Mutations of a nanobody modelled against a Vulgatibacter DUF2203 protein

The target is a DUF2203 domain-containing protein from Vulgatibacter.

Target sequence: MPSRLFSQSEANSLVPTLQLSFATISEMRSGVEELLADLASGDPTRIAGILRGEEPVPPGEEPRIEKLQSLIVELGEAVESVVAQGVIIQELDPGMVDFPSLFDGRVVLLSWQYGEHAVEYFHELDDGFESRAPLPDAHPVLH

Starting nanobody, numbered sequentially along its chain: DVQLQASGGGSVQAGGSLRLSCVASQNISRLQSVGWYRQVPGSQRERVALILGELIDYAGSVEGRFTISRDNAKNSIYLQMNNLKPEDSAVYYCRARKSKIYWGQGTQVTVSS

Modelled complex:
């Protein structure tokens, strides 16, 4: 029971938005990594505890922790925004998505990676990105 | 690596029900897909049910009778099998995919007429 099925044309219509979304996600991930490096004294477990409210914020680090929390929330919202379009995120870096589609009476996955200008590949539901194959010149899926 | 432990198989009369469970060693919320497959000796393993994101897909032969579900809090994937038929008899495997494919050990389901 898919929440949404895409034609190749519908998937292609999202590519400009997905390019922007993954560029933004990449920028946010870099910001998180930079803040973690500034806070990391070699104890990522403690930082995780601080973010969960299980450990006190060290004196003087409150602004960095607040900024880190804010970026993590924004990153999560950006990822949710992509998923809300009905696509399936396979990887965030590089950005890799699948679009559920109907091909000859069965569901397949149209496949796109950040940087590709269009959706040109597909793979079967139980296969991965590594097994994707070129779409034919005309996608024969009715509907 | 993800380790999967399947259970819940057994013998049942036709028309009966069984519930298969599969417990994963890692958070299943981070898996790209989870599913159930089955194999009869001498045949290839066939997909029975799959969850991929919000997509749920069933083999035609089990649609309406089987329900796949997951419980992220328990790191578990389930297959509720209702109205079982003798042709449902097989070894059932849970499967997960992330960067690669992980298989559980099989659990035997035997449906007698």

All structures and binding changes are computed rather than measured, with each outcome reflecting how a structure prediction model scores that mutant's interface.

The p.Asp57Met mutation, in CDR2 of the nanobody, is predicted to impair binding. Asp57 rests against target Leu125 in the starting design, and methionine might seem a natural partner for a leucine, yet the model can no longer place the nanobody with confidence. The short, charged side chain may matter in a way that this contact does not reveal. The starting sequence remains the working design.

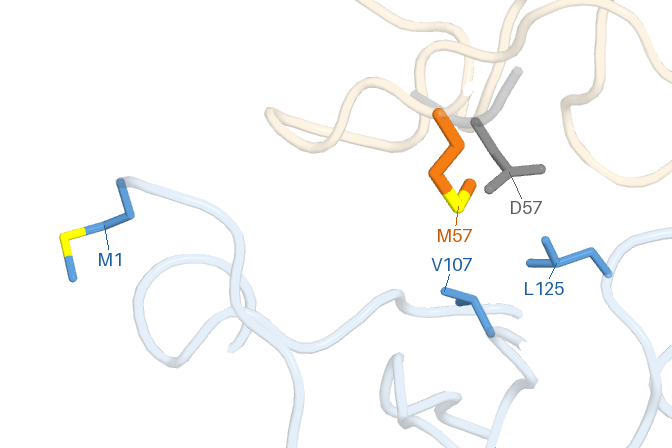
The p.Asp57Met site with target Met1, Val107 and Leu125, showing the old side chain in gray, the new one in orange and target residues in blue. In every panel, a dashed line is a polar contact in that particular model; the discussion ignores those that don't recur across predictions.

The mutant p.Gln32Leu + p.Asp57Ser, which alters CDR1 and CDR2, is also inferior by the score. Gln32 ordinarily lies against target Gln90, and leucine removes its polar amide, while serine shortens and neutralizes the side chain beside target Leu125. No reliable pose emerges, and the effects of the two mutations cannot be separated. Neither is kept.

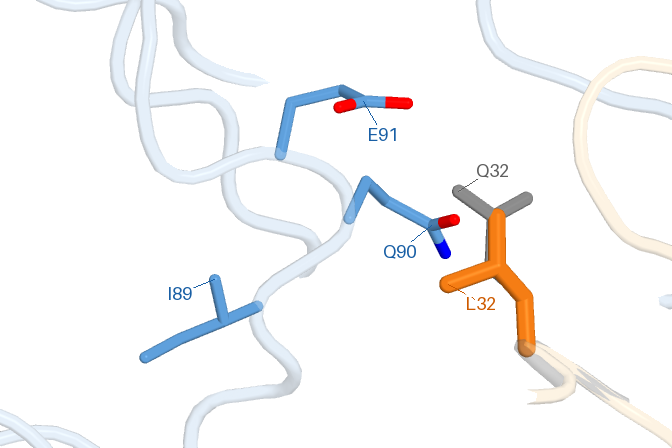
The p.Gln32Leu mutation, overlaid on the earlier design's pose, with target Ile89, Gln90 and Glu91.

Combining p.Gln32Lys + p.Glu54Asn is predicted to improve binding. Where Gln32 meets target Gln90, the longer, positively charged Lys32 reaches target Glu91 and forms a salt bridge. In CDR2, Glu54 only grazes target Met1, and Asn54 is similarly peripheral near target Val83. The new charge pair is the likelier source of the gain, although removing an acid may also help against an acidic target. Both mutations enter the working design.

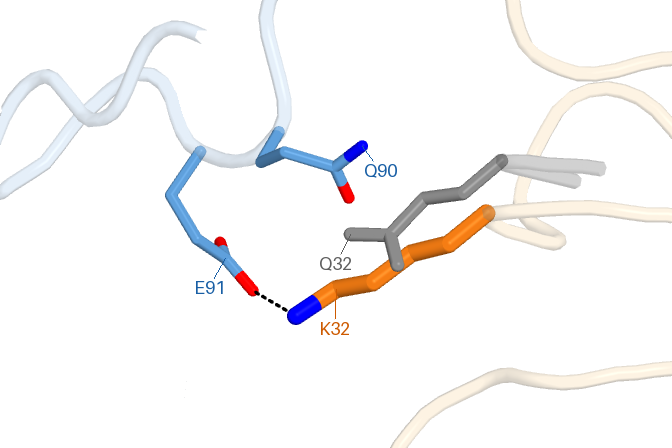
The p.Gln32Lys site with target Gln90 and Glu91.

With p.Leu55Trp + p.Ile101Gln, predicted binding is essentially unchanged. Leu55 in CDR2 contacts target Pro2 and Ile88, whereas tryptophan spreads over Ile88, Pro100, Val107 and Leu125 and hydrogen bonds to Ser3. Nanobody Lys32 also gains a hydrogen bond to the backbone of target Gln90, but the main-chain bond between nanobody Ile56 and target Met1 is lost, so gains and losses may cancel. Position 101 in CDR3 has no lasting target contact as either residue. The working design stays as it is.

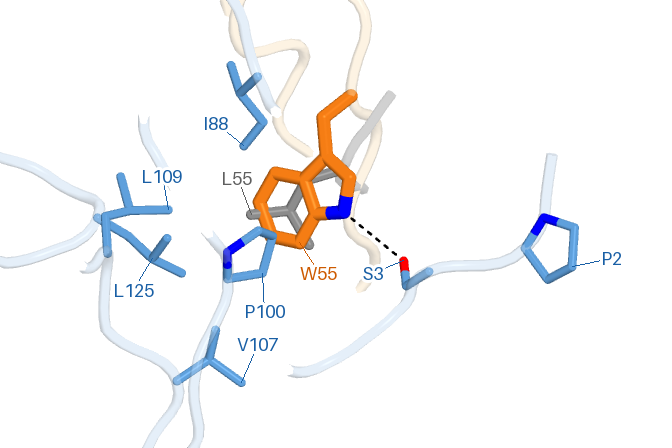
The p.Leu55Trp site among target Pro2, Ser3, Ile88, Pro100, Val107, Leu109 and Leu125.

The CDR3 mutant p.Arg95Tyr + p.Arg97Lys is far inferior by the score. In the working design, Arg95 donates a hydrogen bond to the backbone of target Asp126, and Arg97 lies along Asp127 and Gly128 in the same target loop. The mutant yields no dependable complex. Lysine keeps the positive charge, but neither replacement has arginine's flat guanidinium group, which suggests that at least one of these groups helps to hold the loop. Both arginines are retained.

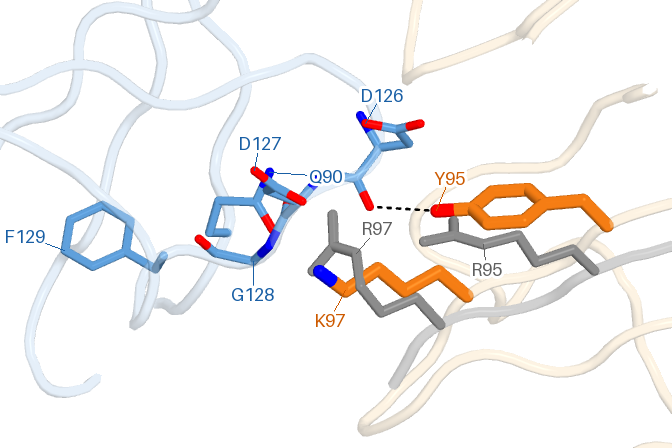
The p.Arg95Tyr + p.Arg97Lys sites with target Gln90 and Asp126 through Phe129.

In CDR2, p.Leu52Ile + p.Leu55Phe is predicted to improve binding. Ile52 keeps the contact with target Ile88 and exchanges Leu109 for Leu125. Phe55 leaves target Pro2, stays on Ile88 and extends to Ser3, Pro100 and Val107, a largely nonpolar surface that plausibly suits a phenyl ring. The gain comes even though nanobody Ile56 loses its backbone bond to target Met1 and nanobody Arg47 fits less closely against target Asp126. Neither mutation is tested alone, and both are carried forward.

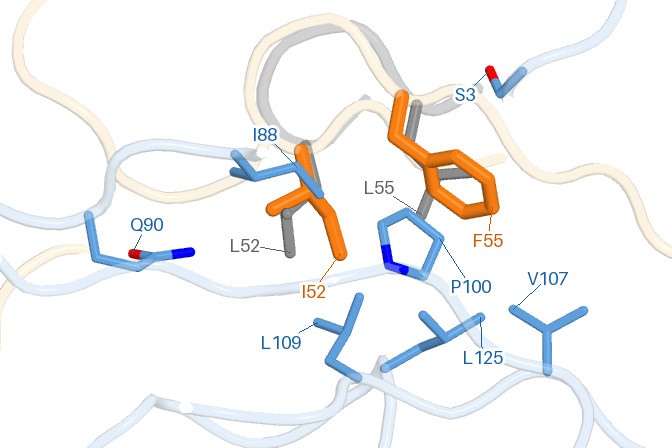
The p.Leu52Ile + p.Leu55Phe sites with target Ser3, Ile88, Gln90, Pro100, Val107, Leu109 and Leu125.

The mutant p.Asn54Thr + p.Lys100Gly scores about level with the working design. Threonine, like asparagine, is small and polar and only brushes target Ser3 and Val83. Nanobody position 100, in CDR3, makes no consistent contact with or without its side chain. Little changes at the interface, and the mutations are not adopted.

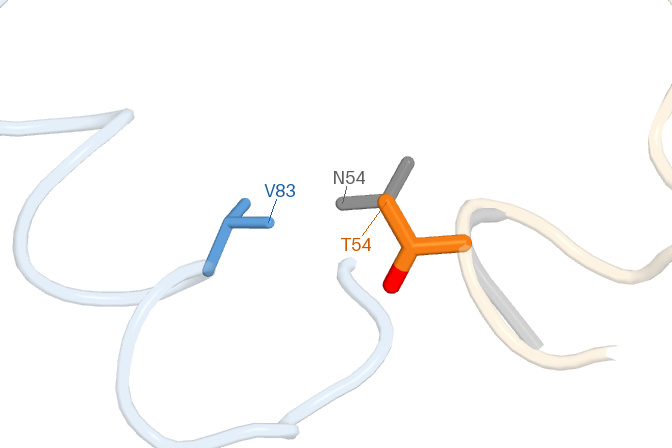
The p.Asn54Thr site with target Val83.

Introducing p.Ser29Phe into CDR1 has no appreciable effect on predicted binding. Neither serine nor phenylalanine engages the target steadily, so the added ring presumably has no partner surface to cover. The working design keeps Ser29.

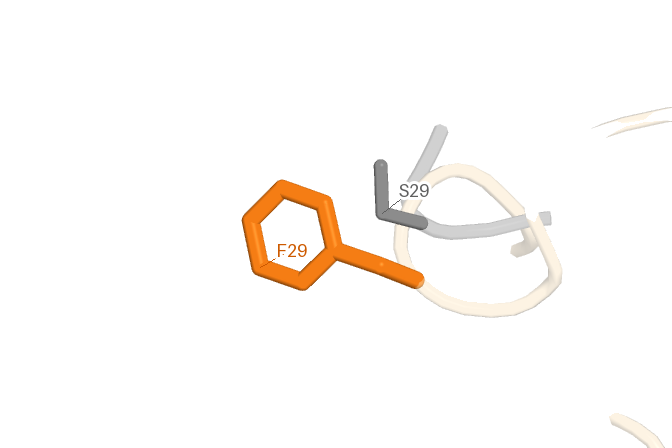
The p.Ser29Phe site, with no target residue near enough to be drawn.

The single mutation p.Arg97Gly is predicted to impair binding. In the current working design, Arg97 hydrogen bonds to the backbone of target Asp126, lies against Asp127 and Gly128, and forms a salt bridge with Glu130. Glycine retains none of this. Elsewhere, nanobody Lys98 takes over the salt bridge to target Glu91 from Lys32, which instead bonds to the backbone of target Ile89. That rearrangement apparently cannot make up for the missing arginine, and Arg97 stays.

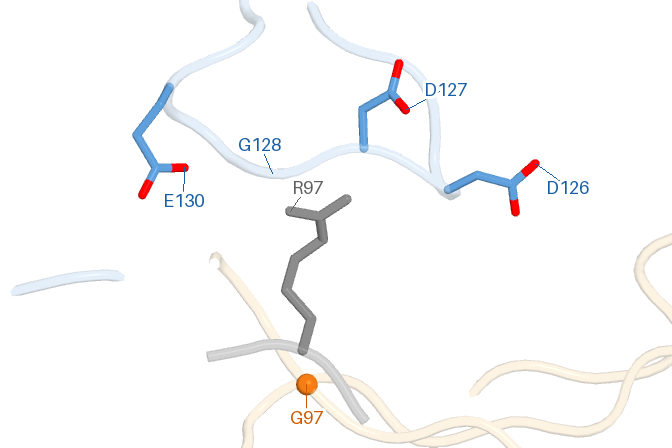
The p.Arg97Gly site with target Asp126, Asp127, Gly128 and Glu130.

By the score, p.Asn54Gly + p.Arg97Asn is likewise inferior. Asn97 is uncharged and probably too short to reach the target's Asp126 to Glu130 segment, with which it has no stable contact. Gly54 remains marginal, near target Met1 and Ser3, and nanobody Phe55 slips off target Ile88. Given the preceding mutant, loss of the arginine is the simplest explanation, although a contribution from Gly54 is possible. Neither mutation is kept.

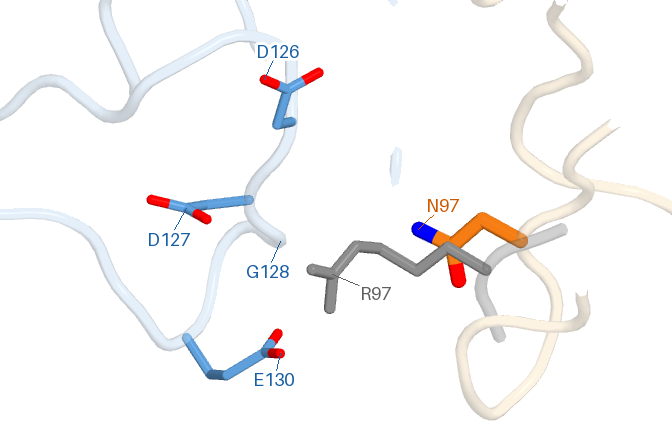
The p.Arg97Asn site with target Asp126, Asp127, Gly128 and Glu130.

The adjacent CDR2 mutations p.Gly53Ser + p.Asn54Phe are predicted to impair binding. Position 53 skims target Ile88 both before and after. Phe54 makes much more contact than asparagine, settling against target Val83, Gly86, Val87 and Ile88, so the contacts do not explain the decline. The loop may need a backbone shape that favors glycine, or may accommodate the bulky ring poorly. The working design is unchanged.

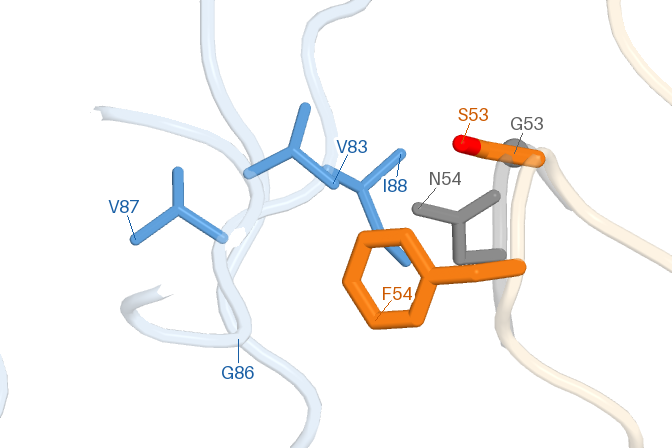
The p.Gly53Ser + p.Asn54Phe sites with target Val83, Gly86, Val87 and Ile88.

At the start of CDR2, p.Leu50Phe is superior by the score. Leucine contacts target Leu125, and the broader phenyl ring covers both Leu125 and Asp126. Nanobody Arg47 now presses against target Asp126 while nanobody Tyr37 loses its packing there, and nanobody Phe55 reaches target Leu125. Because this mutation is made alone, the gain belongs to it, probably through a closer fit around this target loop. Phe50 joins the working design.

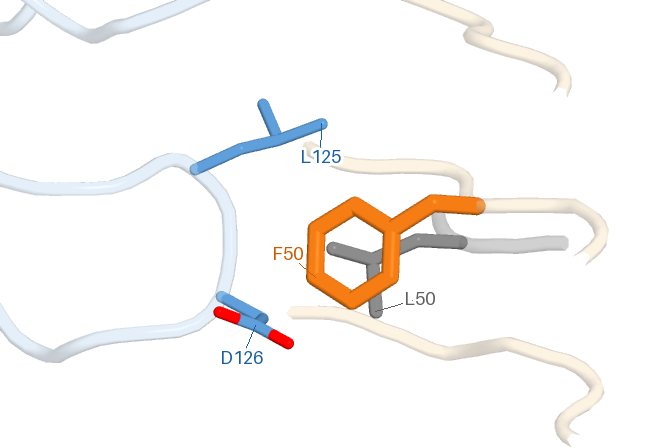
The p.Leu50Phe site with target Leu125 and Asp126.

Enlarging the ring with p.Phe55Trp is predicted to impair binding. Phe55 now sits among target Ser3, Leu5, Pro100, Val107 and Leu125. Tryptophan keeps most of these partners but trades Leu125 for Arg4, near the target's N terminus. Together with its earlier failure to improve on leucine, this suggests that the extra bulk of an indole brings no advantage at this site. Phe55 is retained.

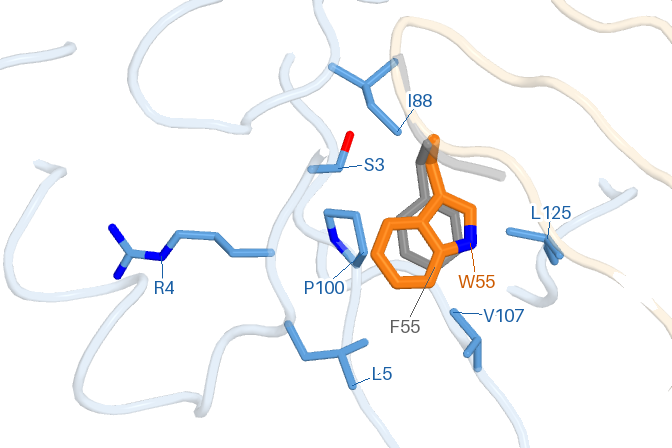
The p.Phe55Trp site with target Ser3, Arg4, Leu5, Ile88, Pro100, Val107 and Leu125.

For p.Asn54Arg + p.Asp57Ile, the predicted impairment is severe. A long, positive side chain replaces the asparagine that lightly touches target Met1, Ser3 and Val83, and a branched hydrophobic one replaces the aspartate beside target Leu125. The resulting pose is too uncertain for contacts to be read. The result echoes that of methionine at position 57, though Arg54 may add to the damage, and both mutations are discarded.

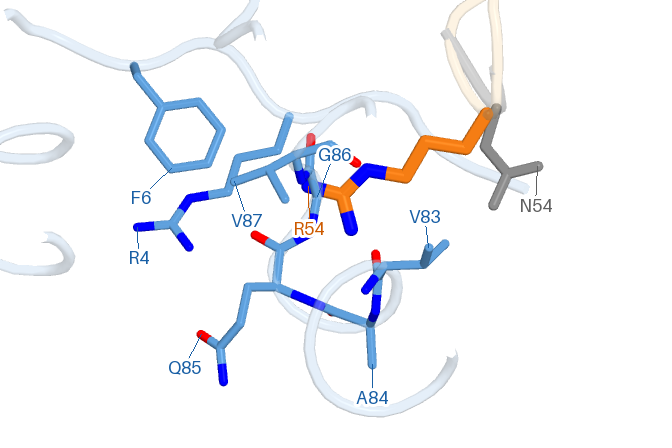
The p.Asn54Arg mutation, overlaid on the earlier design's pose, with target Arg4, Phe6 and Val83 through Val87.

The mutant p.Phe50Ile + p.Phe55His is inferior by the score. Ile50, like the original leucine, contacts target Leu125 without reaching Asp126. His55 hydrogen bonds to target Ser3 and meets Ile88 and Pro100, but gives up Leu5, Val107 and Leu125. New packing of nanobody Tyr37 on target Asp126 and of nanobody Ile52 on target Leu125 does not compensate. Reduced nonpolar coverage is a reasonable explanation, and both phenylalanines stay.

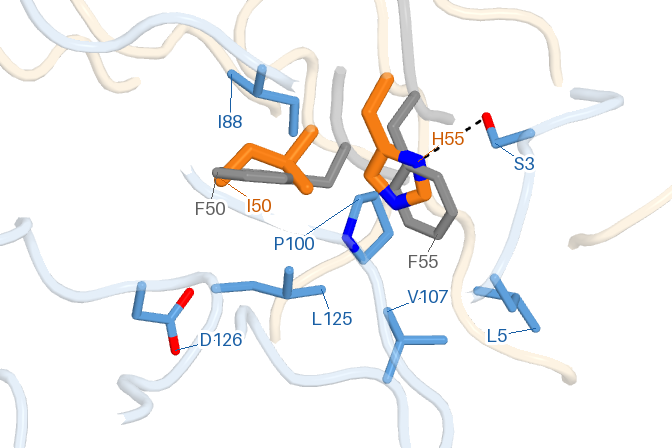
The p.Phe50Ile + p.Phe55His sites with target Ser3, Leu5, Ile88, Pro100, Val107, Leu125 and Asp126.

Pairing p.Ile52Met + p.Phe55Tyr is predicted to impair binding. Met52 adds target Leu109 to the existing Ile88 contact, while Tyr55 gains Ile88 but leaves Ser3 and Leu5. Nanobody Arg47 and Phe50 both lose their packing against target Asp126, although nanobody Tyr37 gains it and Lys32 bonds to the backbone of target Gln90. The longer methionine or the added hydroxyl may disturb the fit around the target loop, but this mutant cannot show which. Neither is adopted.

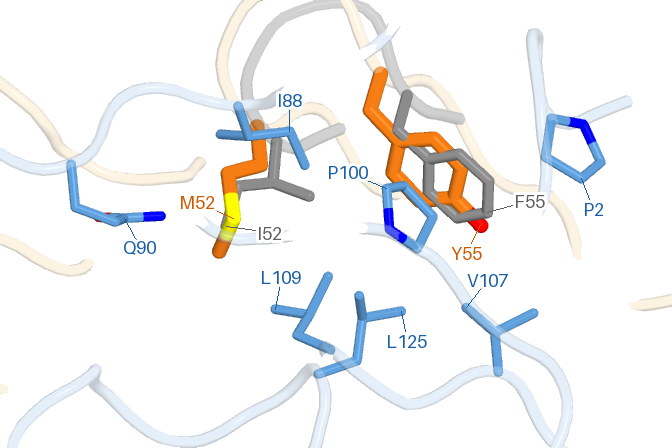
The p.Ile52Met + p.Phe55Tyr sites with target Pro2, Ile88, Gln90, Pro100, Val107, Leu109 and Leu125.

The score places p.Phe50Trp + p.Asp57Glu far below the working design. Phe50 and Asp57 both rest against target Leu125, with Phe50 also covering Asp126. Each mutation preserves chemical character while adding size, and the model finds no convincing arrangement of the two proteins. Crowding around target Leu125 is possible, but cannot be confirmed without a trustworthy pose. The working design is retained.

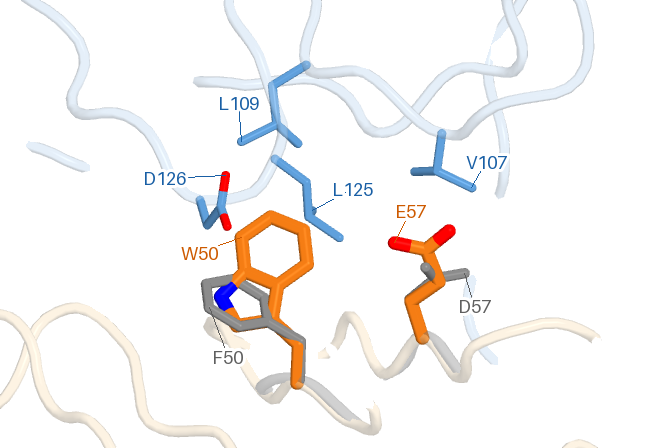
The p.Phe50Trp + p.Asp57Glu mutations, overlaid on the earlier design's pose, with target Val107, Leu109, Leu125 and Asp126.

The mutant p.Asp57Asn + p.Arg97Tyr is predicted to impair binding greatly. Asn57 still contacts target Leu125, but Tyr97 lies against Gly128 in place of arginine's salt bridge to Glu130. The nanobody shifts on the target, and its Arg47 no longer packs against target Asp126. Loss of the salt bridge probably contributes, in line with the other Arg97 replacements, and neutralizing position 57 may compound it. Neither mutation is kept.

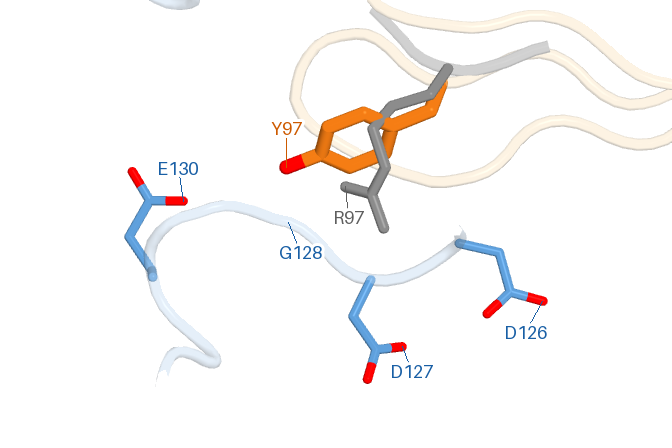
The p.Arg97Tyr site with target Asp126, Asp127, Gly128 and Glu130.

The best design overall carries p.Gln32Lys + p.Leu50Phe + p.Leu52Ile + p.Glu54Asn + p.Leu55Phe. It is far superior to the starting nanobody by the score, and its interface is predicted with confidence.

Final sequence: DVQLQASGGGSVQAGGSLRLSCVASQNISRLKSVGWYRQVPGSQRERVAFIIGNFIDYAGSVEGRFTISRDNAKNSIYLQMNNLKPEDSAVYYCRARKSKIYWGQGTQVTVSS

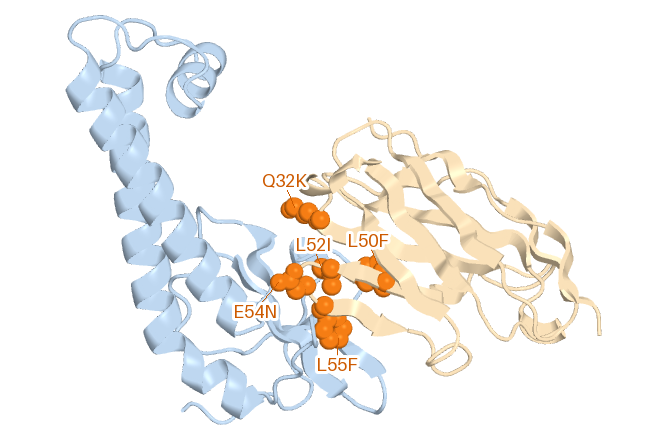
The whole final complex, with the target in pale blue, the nanobody in pale orange and side chains that differ from the start as orange spheres.

The predictions favor a binder with a closely fitted nonpolar CDR2 surface flanked by positive charges. Phenylalanine is preferred at nanobody position 50, over target Leu125 and Asp126, and at position 55, among target Ser3, Leu5, Pro100, Val107 and Leu125, with an aliphatic residue such as isoleucine at position 52 against target Ile88. Around this core, nanobody Lys32, Arg47 and Arg97 pair with target Glu91, Asp126 and Glu130, respectively. Nanobody Tyr37 hydrogen bonds to target Asp126 and Arg95 to its backbone, although the framework residues Tyr37 and Arg47 are untested by mutation.

The predictions also favor keeping Asp57 and Arg97 in the binder, since every mutant lacking either is inferior, even when the replacement is conservative. Position 54 fares best with a small polar residue, and mutants that alter the noncontacting positions 29, 100 and 101 bring no gain. Tryptophan in place of Phe55 is best avoided, as are the tested combinations that replace Phe50, Gly53, Phe55 or Arg95. On this target, a larger side chain or more extensive contact does not by itself improve predicted binding.